The binder covered a largely helical surface of an ASCH domain-containing protein from Lactococcus. A helix bearing several acidic side chains formed one part of the site, and another helix and a neighboring stretch of loop and short helix added aromatic and charged residues.

Target sequence: MDVEKMMRQAGFDPADFGSAYVFGNDTENITNPALADDLAELVRLGVKTATTSALIDYERENEALPVADGKVDLILNSTLELVAIVRNRNVYVTTFDQVSKEHAFKEGEGLPEHCFGKKFEEVSESDRSFVLEYWRRVHEQFFRRTNVYSPKMRVVCEEFEVLYPISH

Starting design, a 78-residue minibinder: MEKLTEEEREGFRRKLEDLAAGRVDAEGLYFDIYKFSKENGLESEAAAKFRSVLRRAVDAPSPEELERAIDRLRKLLE

Modelled complex:
Amino acid sequence: MDVEKMMRQAGFDPADFGSAYVFGNDTENITNPALADDLAELVRLGVKTATTSALIDYERENEALPVADGKVDLILNSTLELVAIVRNRNVYVTTFDQVSKEHAFKEGEGLPEHCFGKKFEEVSESDRSFVLEYWRRVHEQFFRRTNVYSPKMRVVCEEFEVLYPISH
Amino acid sequence: MEKLTEEEREGFRRKLEDLAAGRVDAEGLYFDIYKFSKENGLESEAAAKFRSVLRRAVDAPSPEELERAIDRLRKLLE
């Protein structure tokens, strides 16, 4: 994986590099390639513009939290190929049970078909609530698999804009 | 508005019949659709939308929600 080459080929200065990651997987051990590829595709399409991670994972690795500082992150697929480049617009910590409907909607997973491609402001309150309920089920299952789930667990919410590929 | 291609529709329809017949469960179908898409280069927005609805079916909390998801998938293939 050659981050500098990926950055330059996409028209970005490597000095602006923040991180590179594969959704739902460790980049060194891909165990769920379908999830990685599907979520990356949602980012490429502009449907997914947010992600949520467990704060304890940063703490266990002594890793600095992401920030909205102008650096860019590379979204990779299950074969570590560049799919999209994003830039965080908002990063905050909250508890699992306090994740907002808007953040859950921006995660882009499992949207009702009539909501696909729409902005949060364009969908009904009933659809917003449905998406939050779905988000909670899926993420509870994910966090239980890694033994970190509780309703009060701290999560890092990243909300980002998609810079590559350029949407025209 | 992007639509599923005829190849995508036919392939997905055959796999949806397997779910309806009980030959696969929703998680198995999700994996099969993913693999079919990769093998045939089916990367359209409409295919992504179909897989998104199918992923919701995998996580359905009740038989009623699963049935509703299957009905939505059928509609997407019409």
């Amino acid at each position: 994986m050659d981050v500098e080459k990926m950055m330059r080929q996409a028209g970005f200065d490597p000095a602006d590099f923040g991180s590179a990651y594969v959704f739902g997987n460790d980049t060194e051990n891909i165990t769920n390639p379908a999830l990685a590829d599907d979520l990356a595709e949602l980012v490429r399409l502009g449907v997914k513009t947010a992600t949520t991670s467990a704060l304890i994972d940063y703490e266990r690795e002594n890793e600095a939290l992401p920030v909205a500082d102008g650096k860019v992150d590379l979204i990779l697929n299950s074969t570590l190929e560049l799919v999209a480049i994003v830039r965080n617009r908002n990063v905050y910590v909250t508890t699992f049970d306090q994740v907002s409907k808007e953040h859950a909607f921006k995660e882009g997973e499992g949207l009702p078909e009539h909501c696909f491609g729409k902005k949060f402001e364009e969908v009904s309150e009933s659809d917003r609530s449905f998406v939050l309920e779905y988000w909670r089920r899926v993420h509870e299952q994910f966090f239980r698999r890694t033994n970190v789930y509780s309703p009060k667990m701290r999560v890092v919410c990243e909300e980002f804009e998609v810079l590559y590929p350029i949407s025209h | 508005m992007e639509k599923l291609t005829e190849e995508e529709r036919e392939g997905f329809r055959r796999k949806l019949e397997d779910l309806a017949a009980g030959r696969v469960d929703a998680e198995g179908l999700y994996f099969d659709i993913y693999k079919f898409s990769k093998e045939n280069g089916l990367e359209s927005e409409a295919a992504a939308k179909f897989r998104s609805v199918l992923r919701r079916a995998v996580d359905a909390p009740s038989p009623e929600e699963l049935e509703r998801a299957i009905d939505r998938l059928r509609k997407l293939l019409e």

All structures and binding outcomes described here came from computational prediction, not from measurement. Each mutant was made from the best design so far, called the template, and compared with it.

Y30W enlarged the binder's Tyr30, a helix 2 residue that lay against target Ala34 and hydrogen-bonded to target Asp38. Predicted binding was weaker. The mutant could not be placed reliably on the target, perhaps because the indole could not reproduce the hydrogen bond made by the tyrosine hydroxyl.

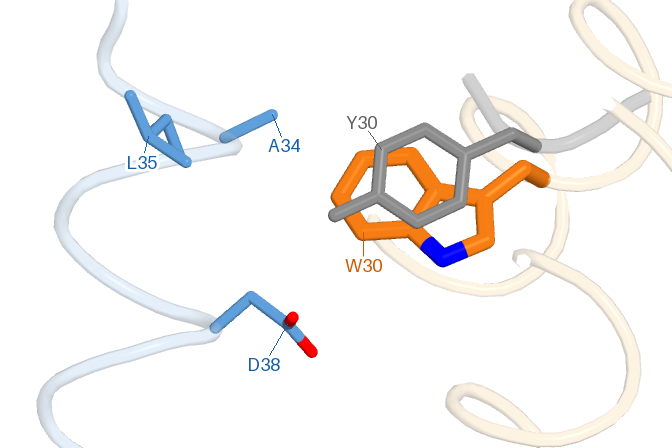
Y30W near target Ala34, Leu35 and Asp38, with the old side chain in gray, the new one in orange and target residues in blue. Each close-up shows one of several predicted models, with close polar atoms joined by dashes; a bond that most other predictions lack is treated as absent in the text.

Y34F removed the hydroxyl from the binder's Tyr34, one turn along, which touched target Ala34 and Asp37 and hydrogen-bonded to the latter. The mutant ranked worse, and its binding mode was uncertain. Since the ring was retained, the bond to Asp37 probably mattered.

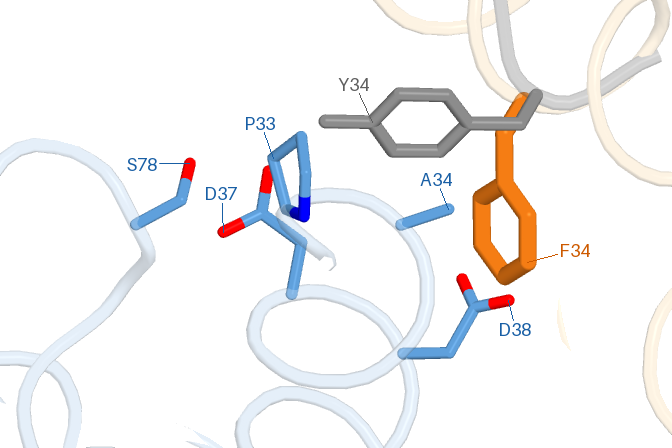
Y34F overlaid on the template's pose, with target Pro33, Ala34, Asp37, Asp38 and Ser78.

D59N neutralized the binder's Asp59 in helix 3, which contacted target Tyr134 and Val138, hydrogen-bonded to Tyr134 and had a backbone hydrogen bond with target Arg137. Computed binding went up sharply, and the mutant became the template. Asn59 kept the same contacts, while binder Met1 gained one with target Phe116 and binder Arg72 stopped packing against target Glu113. These shifts hardly explained so large a gain, but shedding a negative charge may have suited the acidic site.

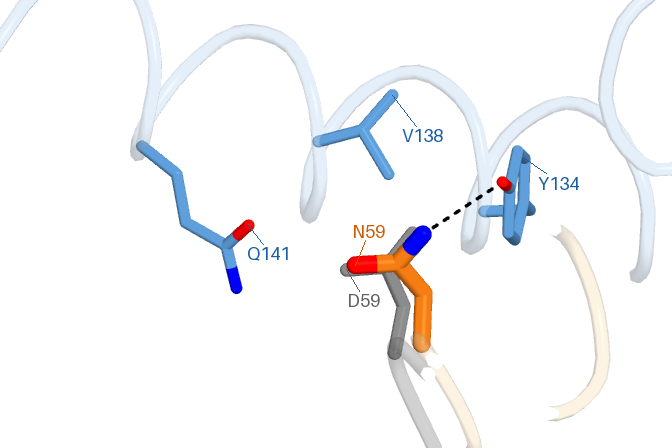
D59N with target Tyr134, Val138 and Gln141.

F31N put a small amide in place of the binder's Phe31, whose ring rested on target Ala34 from helix 2. The substitution was computed to be unfavorable. Asn31 only grazed the alanine, and binder Met1 lost target Phe116. The ring likely supplied nonpolar cover that asparagine could not.

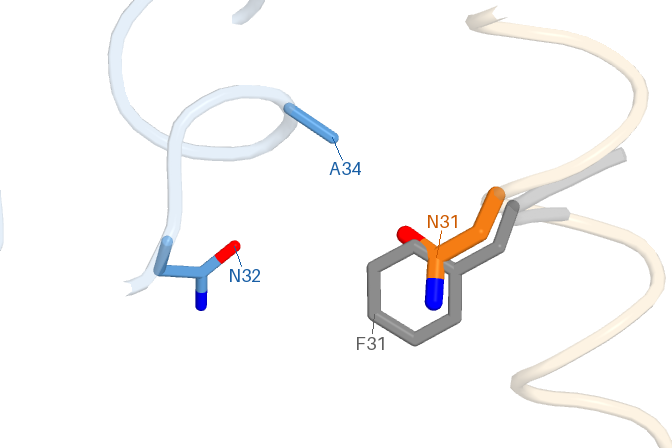
F31N with target Asn32 and Ala34.

E45L replaced the binder's Glu45, in helix 3, which leaned on the target's Leu45. Predicted binding was stronger, and the substitution was carried forward. The new leucine met the same partner, plausibly a better match for a hydrocarbon than for a carboxylate. Elsewhere, binder Tyr30 and Ser52 gained packing with target Asp38 and Phe116, respectively, and binder Glu43 formed a backbone hydrogen bond with target Arg44.

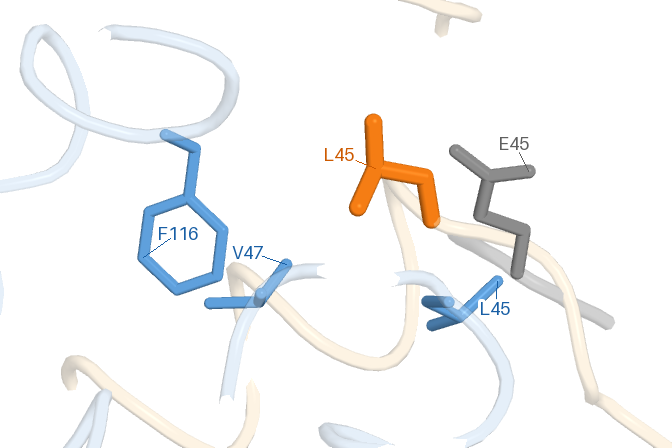
E45L with target Leu45, Val47 and Phe116.

V53Y introduced an aromatic ring at the binder's Val53, a helix 3 residue that only brushed target Glu113. The mutant ranked far worse. No dependable model of the complex emerged, possibly because tyrosine needed more room than the position offered.

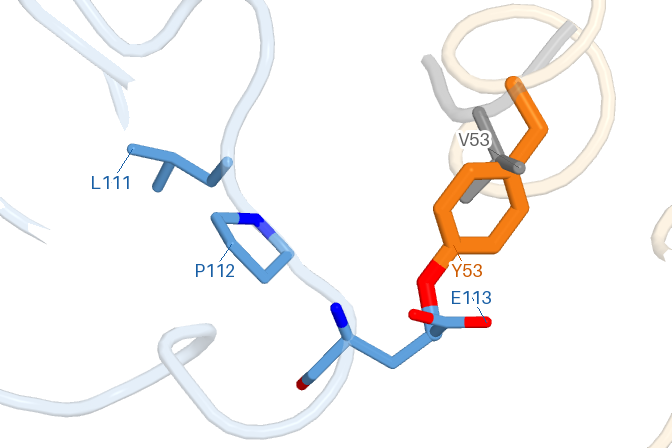
V53Y with target Leu111, Pro112 and Glu113.

V53E gave the same lightly contacting position a negative charge. Computed binding went down steeply. Glu53 hydrogen-bonded to the backbone of target Glu113, whose salt bridge passed from binder Arg56 to binder Lys49. Arg56 also lost its hydrogen bond to the backbone of target Leu111. Both substitutions at position 53 suggested that a compact side chain left this network undisturbed.

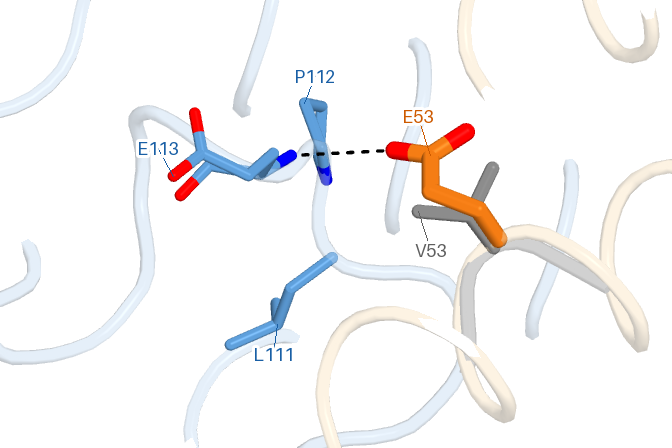
V53E with target Leu111, Pro112 and Glu113.

R55H altered the binder's Arg55 in helix 3, which lay along target Asp38 and formed a salt bridge with it. The change was expected to hurt considerably. His55 hydrogen-bonded to target Tyr134 instead, and binder Arg72 and Leu76 lost packing with target Glu113. A shorter, mostly neutral side chain apparently could not make up for the missing charge pair.

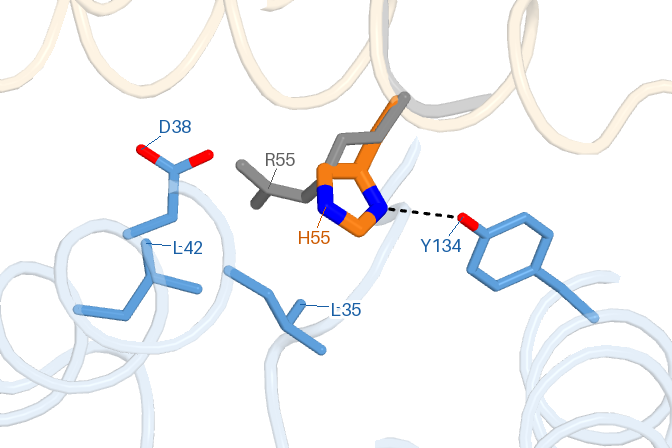
R55H with target Leu35, Asp38, Leu42 and Tyr134.

L45H exchanged the binder's Leu45, in contact with the target's Leu45, for histidine. Predicted binding was much weaker, and the binder had no well-defined placement. As with the original glutamate, a polar group seemed less suited than leucine to this nonpolar patch.

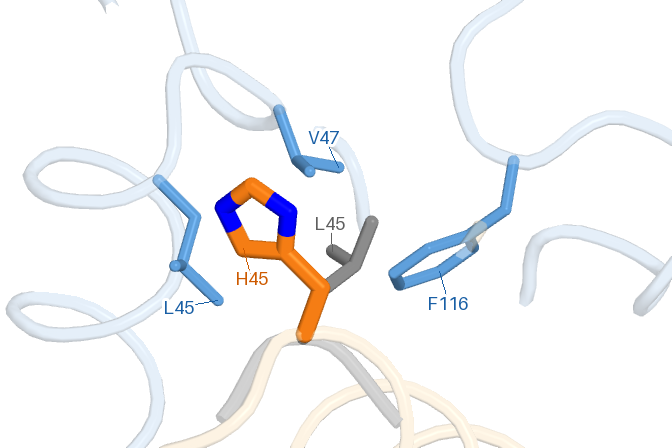
L45H with target Leu45, Val47 and Phe116.

Y30R placed a positive charge at the binder's Tyr30, which now packed against target Ala34 and Asp38 while hydrogen-bonding to the aspartate. It was computed to be strongly unfavorable and yielded no trustworthy complex. Together with the tryptophan result, this implied that tyrosine's shape and hydroxyl counted for more than bulk or complementary charge.

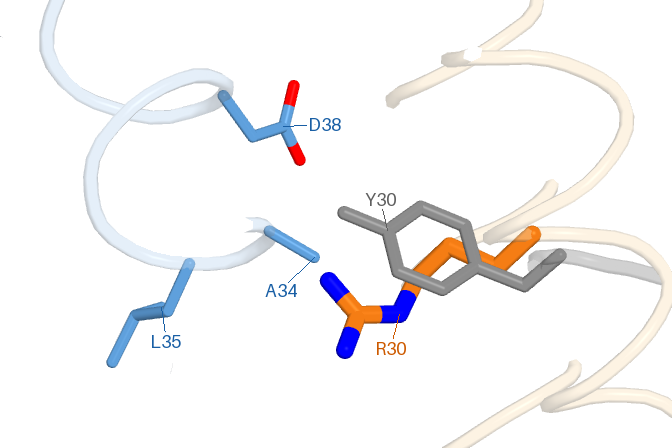
Y30R with target Ala34, Leu35 and Asp38.

E43I changed the binder's Glu43, in the loop between helices 2 and 3, whose contact was a backbone hydrogen bond with target Arg44. The mutant ranked better and became the template. Ile43 kept that bond and settled against target Glu41, while binder Phe31 regained contact with target Ala34. Isoleucine probably added packing while removing repulsion between the glutamates.

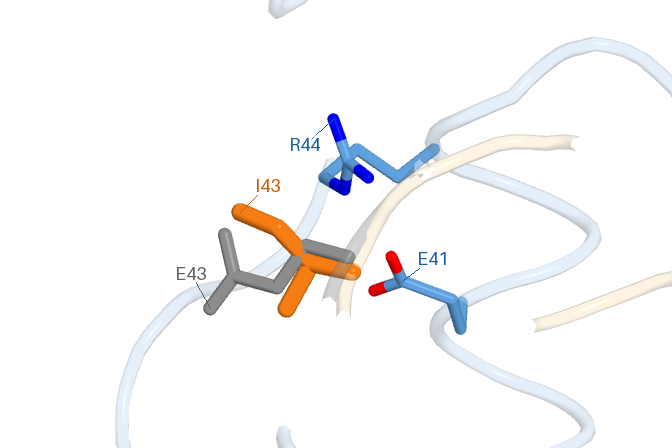
E43I with target Glu41 and Arg44.

N59Y enlarged the binder's Asn59, which still touched target Tyr134 and Val138 and held its hydrogen bonds with Tyr134 and Arg137. Computed binding fell a long way. Tyr59 reached target Gln141 and kept the backbone bond with Arg137, but lost the hydrogen bond to Tyr134. Binder Arg55 also traded its salt bridge with target Asp38 for one with target Glu109, suggesting that the bulky ring shifted the wider interface.

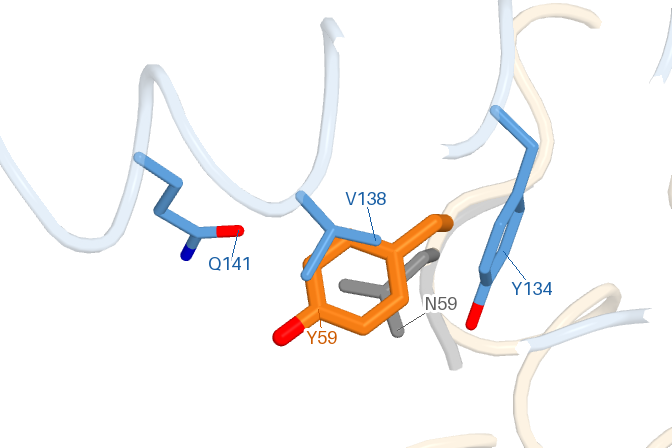
N59Y with target Tyr134, Val138 and Gln141.

Y34R substituted arginine for the binder's Tyr34, which sat against target Ala34 and hydrogen-bonded to target Asp37. The mutant ranked much worse. Arg34 formed salt bridges with target Asp37 and Asp38, but binder Lys38 lost its own bridge to Asp37, and binder Tyr30 and Phe31 came away from target Ala34. The new charge pairs seemingly displaced a better arrangement built around tyrosine.

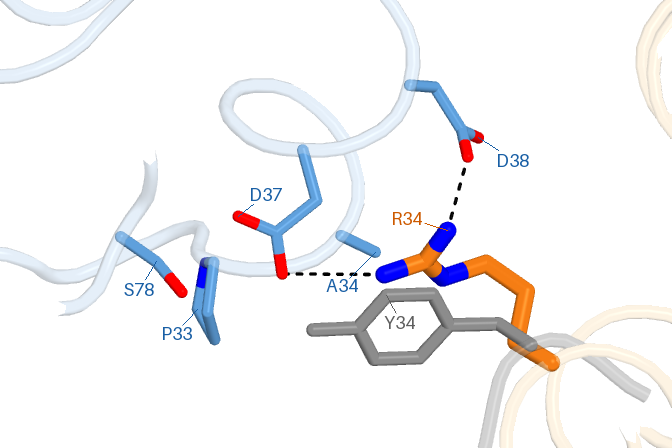
Y34R with target Pro33, Ala34, Asp37, Asp38 and Ser78.

K38Q took the charge off the binder's Lys38, the helix 2 salt-bridge partner of target Asp37. Predicted binding was far weaker. Gln38 still hydrogen-bonded to Asp37 and no other contacts changed, so the positive charge itself was likely important.

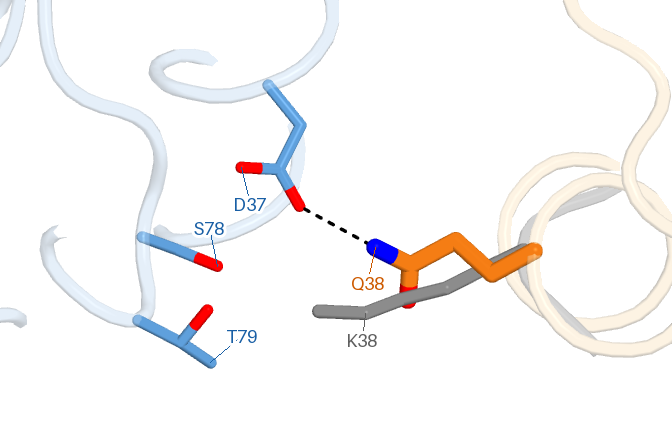
K38Q with target Asp37, Ser78 and Thr79.

G41K added a long, basic side chain at the binder's Gly41, a loop residue with no persistent target contact. Computed binding was essentially unchanged, and the template kept its glycine. Lys41 found no lasting partner either, presumably because it lay too far from the target.

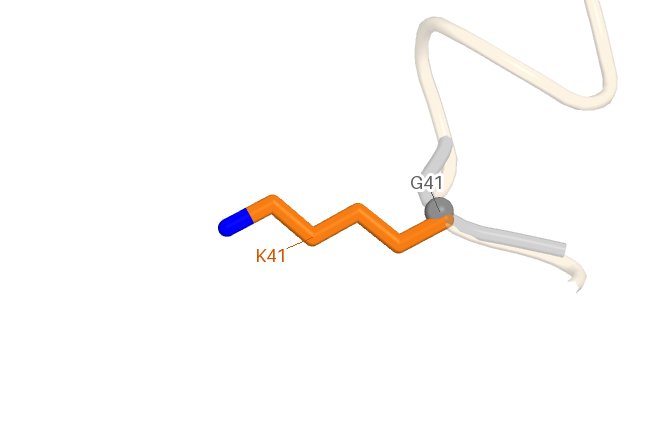
G41K, with no target residue near enough to be drawn.

R55G removed the side chain of the binder's Arg55, which was paired with target Asp38. The substitution was expected to hurt greatly, and the binder's position became uncertain. Loss of the salt bridge, shared with the histidine mutant, was the likely cause, although glycine may also have loosened helix 3.

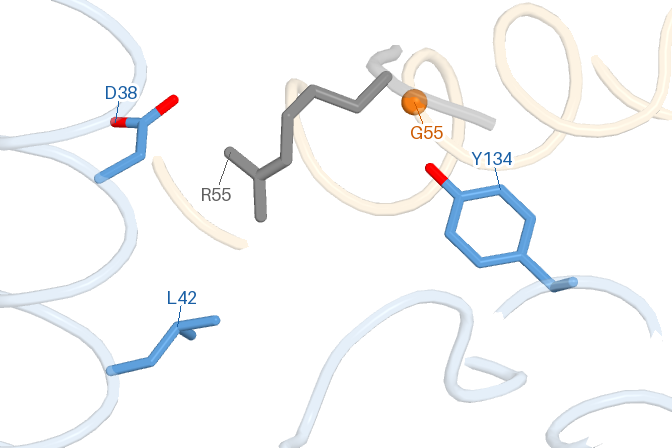
R55G overlaid on the template's pose, with target Asp38, Leu42 and Tyr134.

The best design overall was E43I+E45L+D59N. It ranked far better than the starting design, and its interface was predicted with confidence.

Final sequence: MEKLTEEEREGFRRKLEDLAAGRVDAEGLYFDIYKFSKENGLISLAAAKFRSVLRRAVNAPSPEELERAIDRLRKLLE

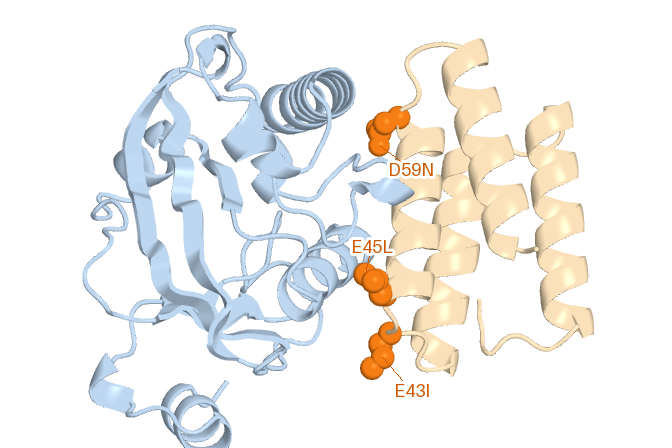
The final complex, with the target in pale blue, the binder in pale orange and the side chains of E43I+E45L+D59N as orange spheres.

The predictions favored a binder that met target Ala34, Asp37 and Asp38 with tyrosines at positions 30 and 34, a phenylalanine at 31, and the positive charges of Lys38 and Arg55. Binder Arg51 also paired with target Asp38, and binder Lys49, Arg56 and Arg72 gathered around target Glu113, though these positions were never varied. Every gain came from replacing an acidic binder residue with a neutral one: an aliphatic side chain at 43 against target Glu41, another at 45 against target Leu45, and a small amide at 59 that preserved the hydrogen bond to target Tyr134.

The predictions disfavored a bulky or acidic residue at binder position 53, a large ring at 59, and polar side chains at 31 and 45. Despite the target's acidity, they did not reward added positive charge where it was tried: arginine in place of either interface tyrosine was computed to be strongly unfavorable, and lysine at loop position 41 made no appreciable difference.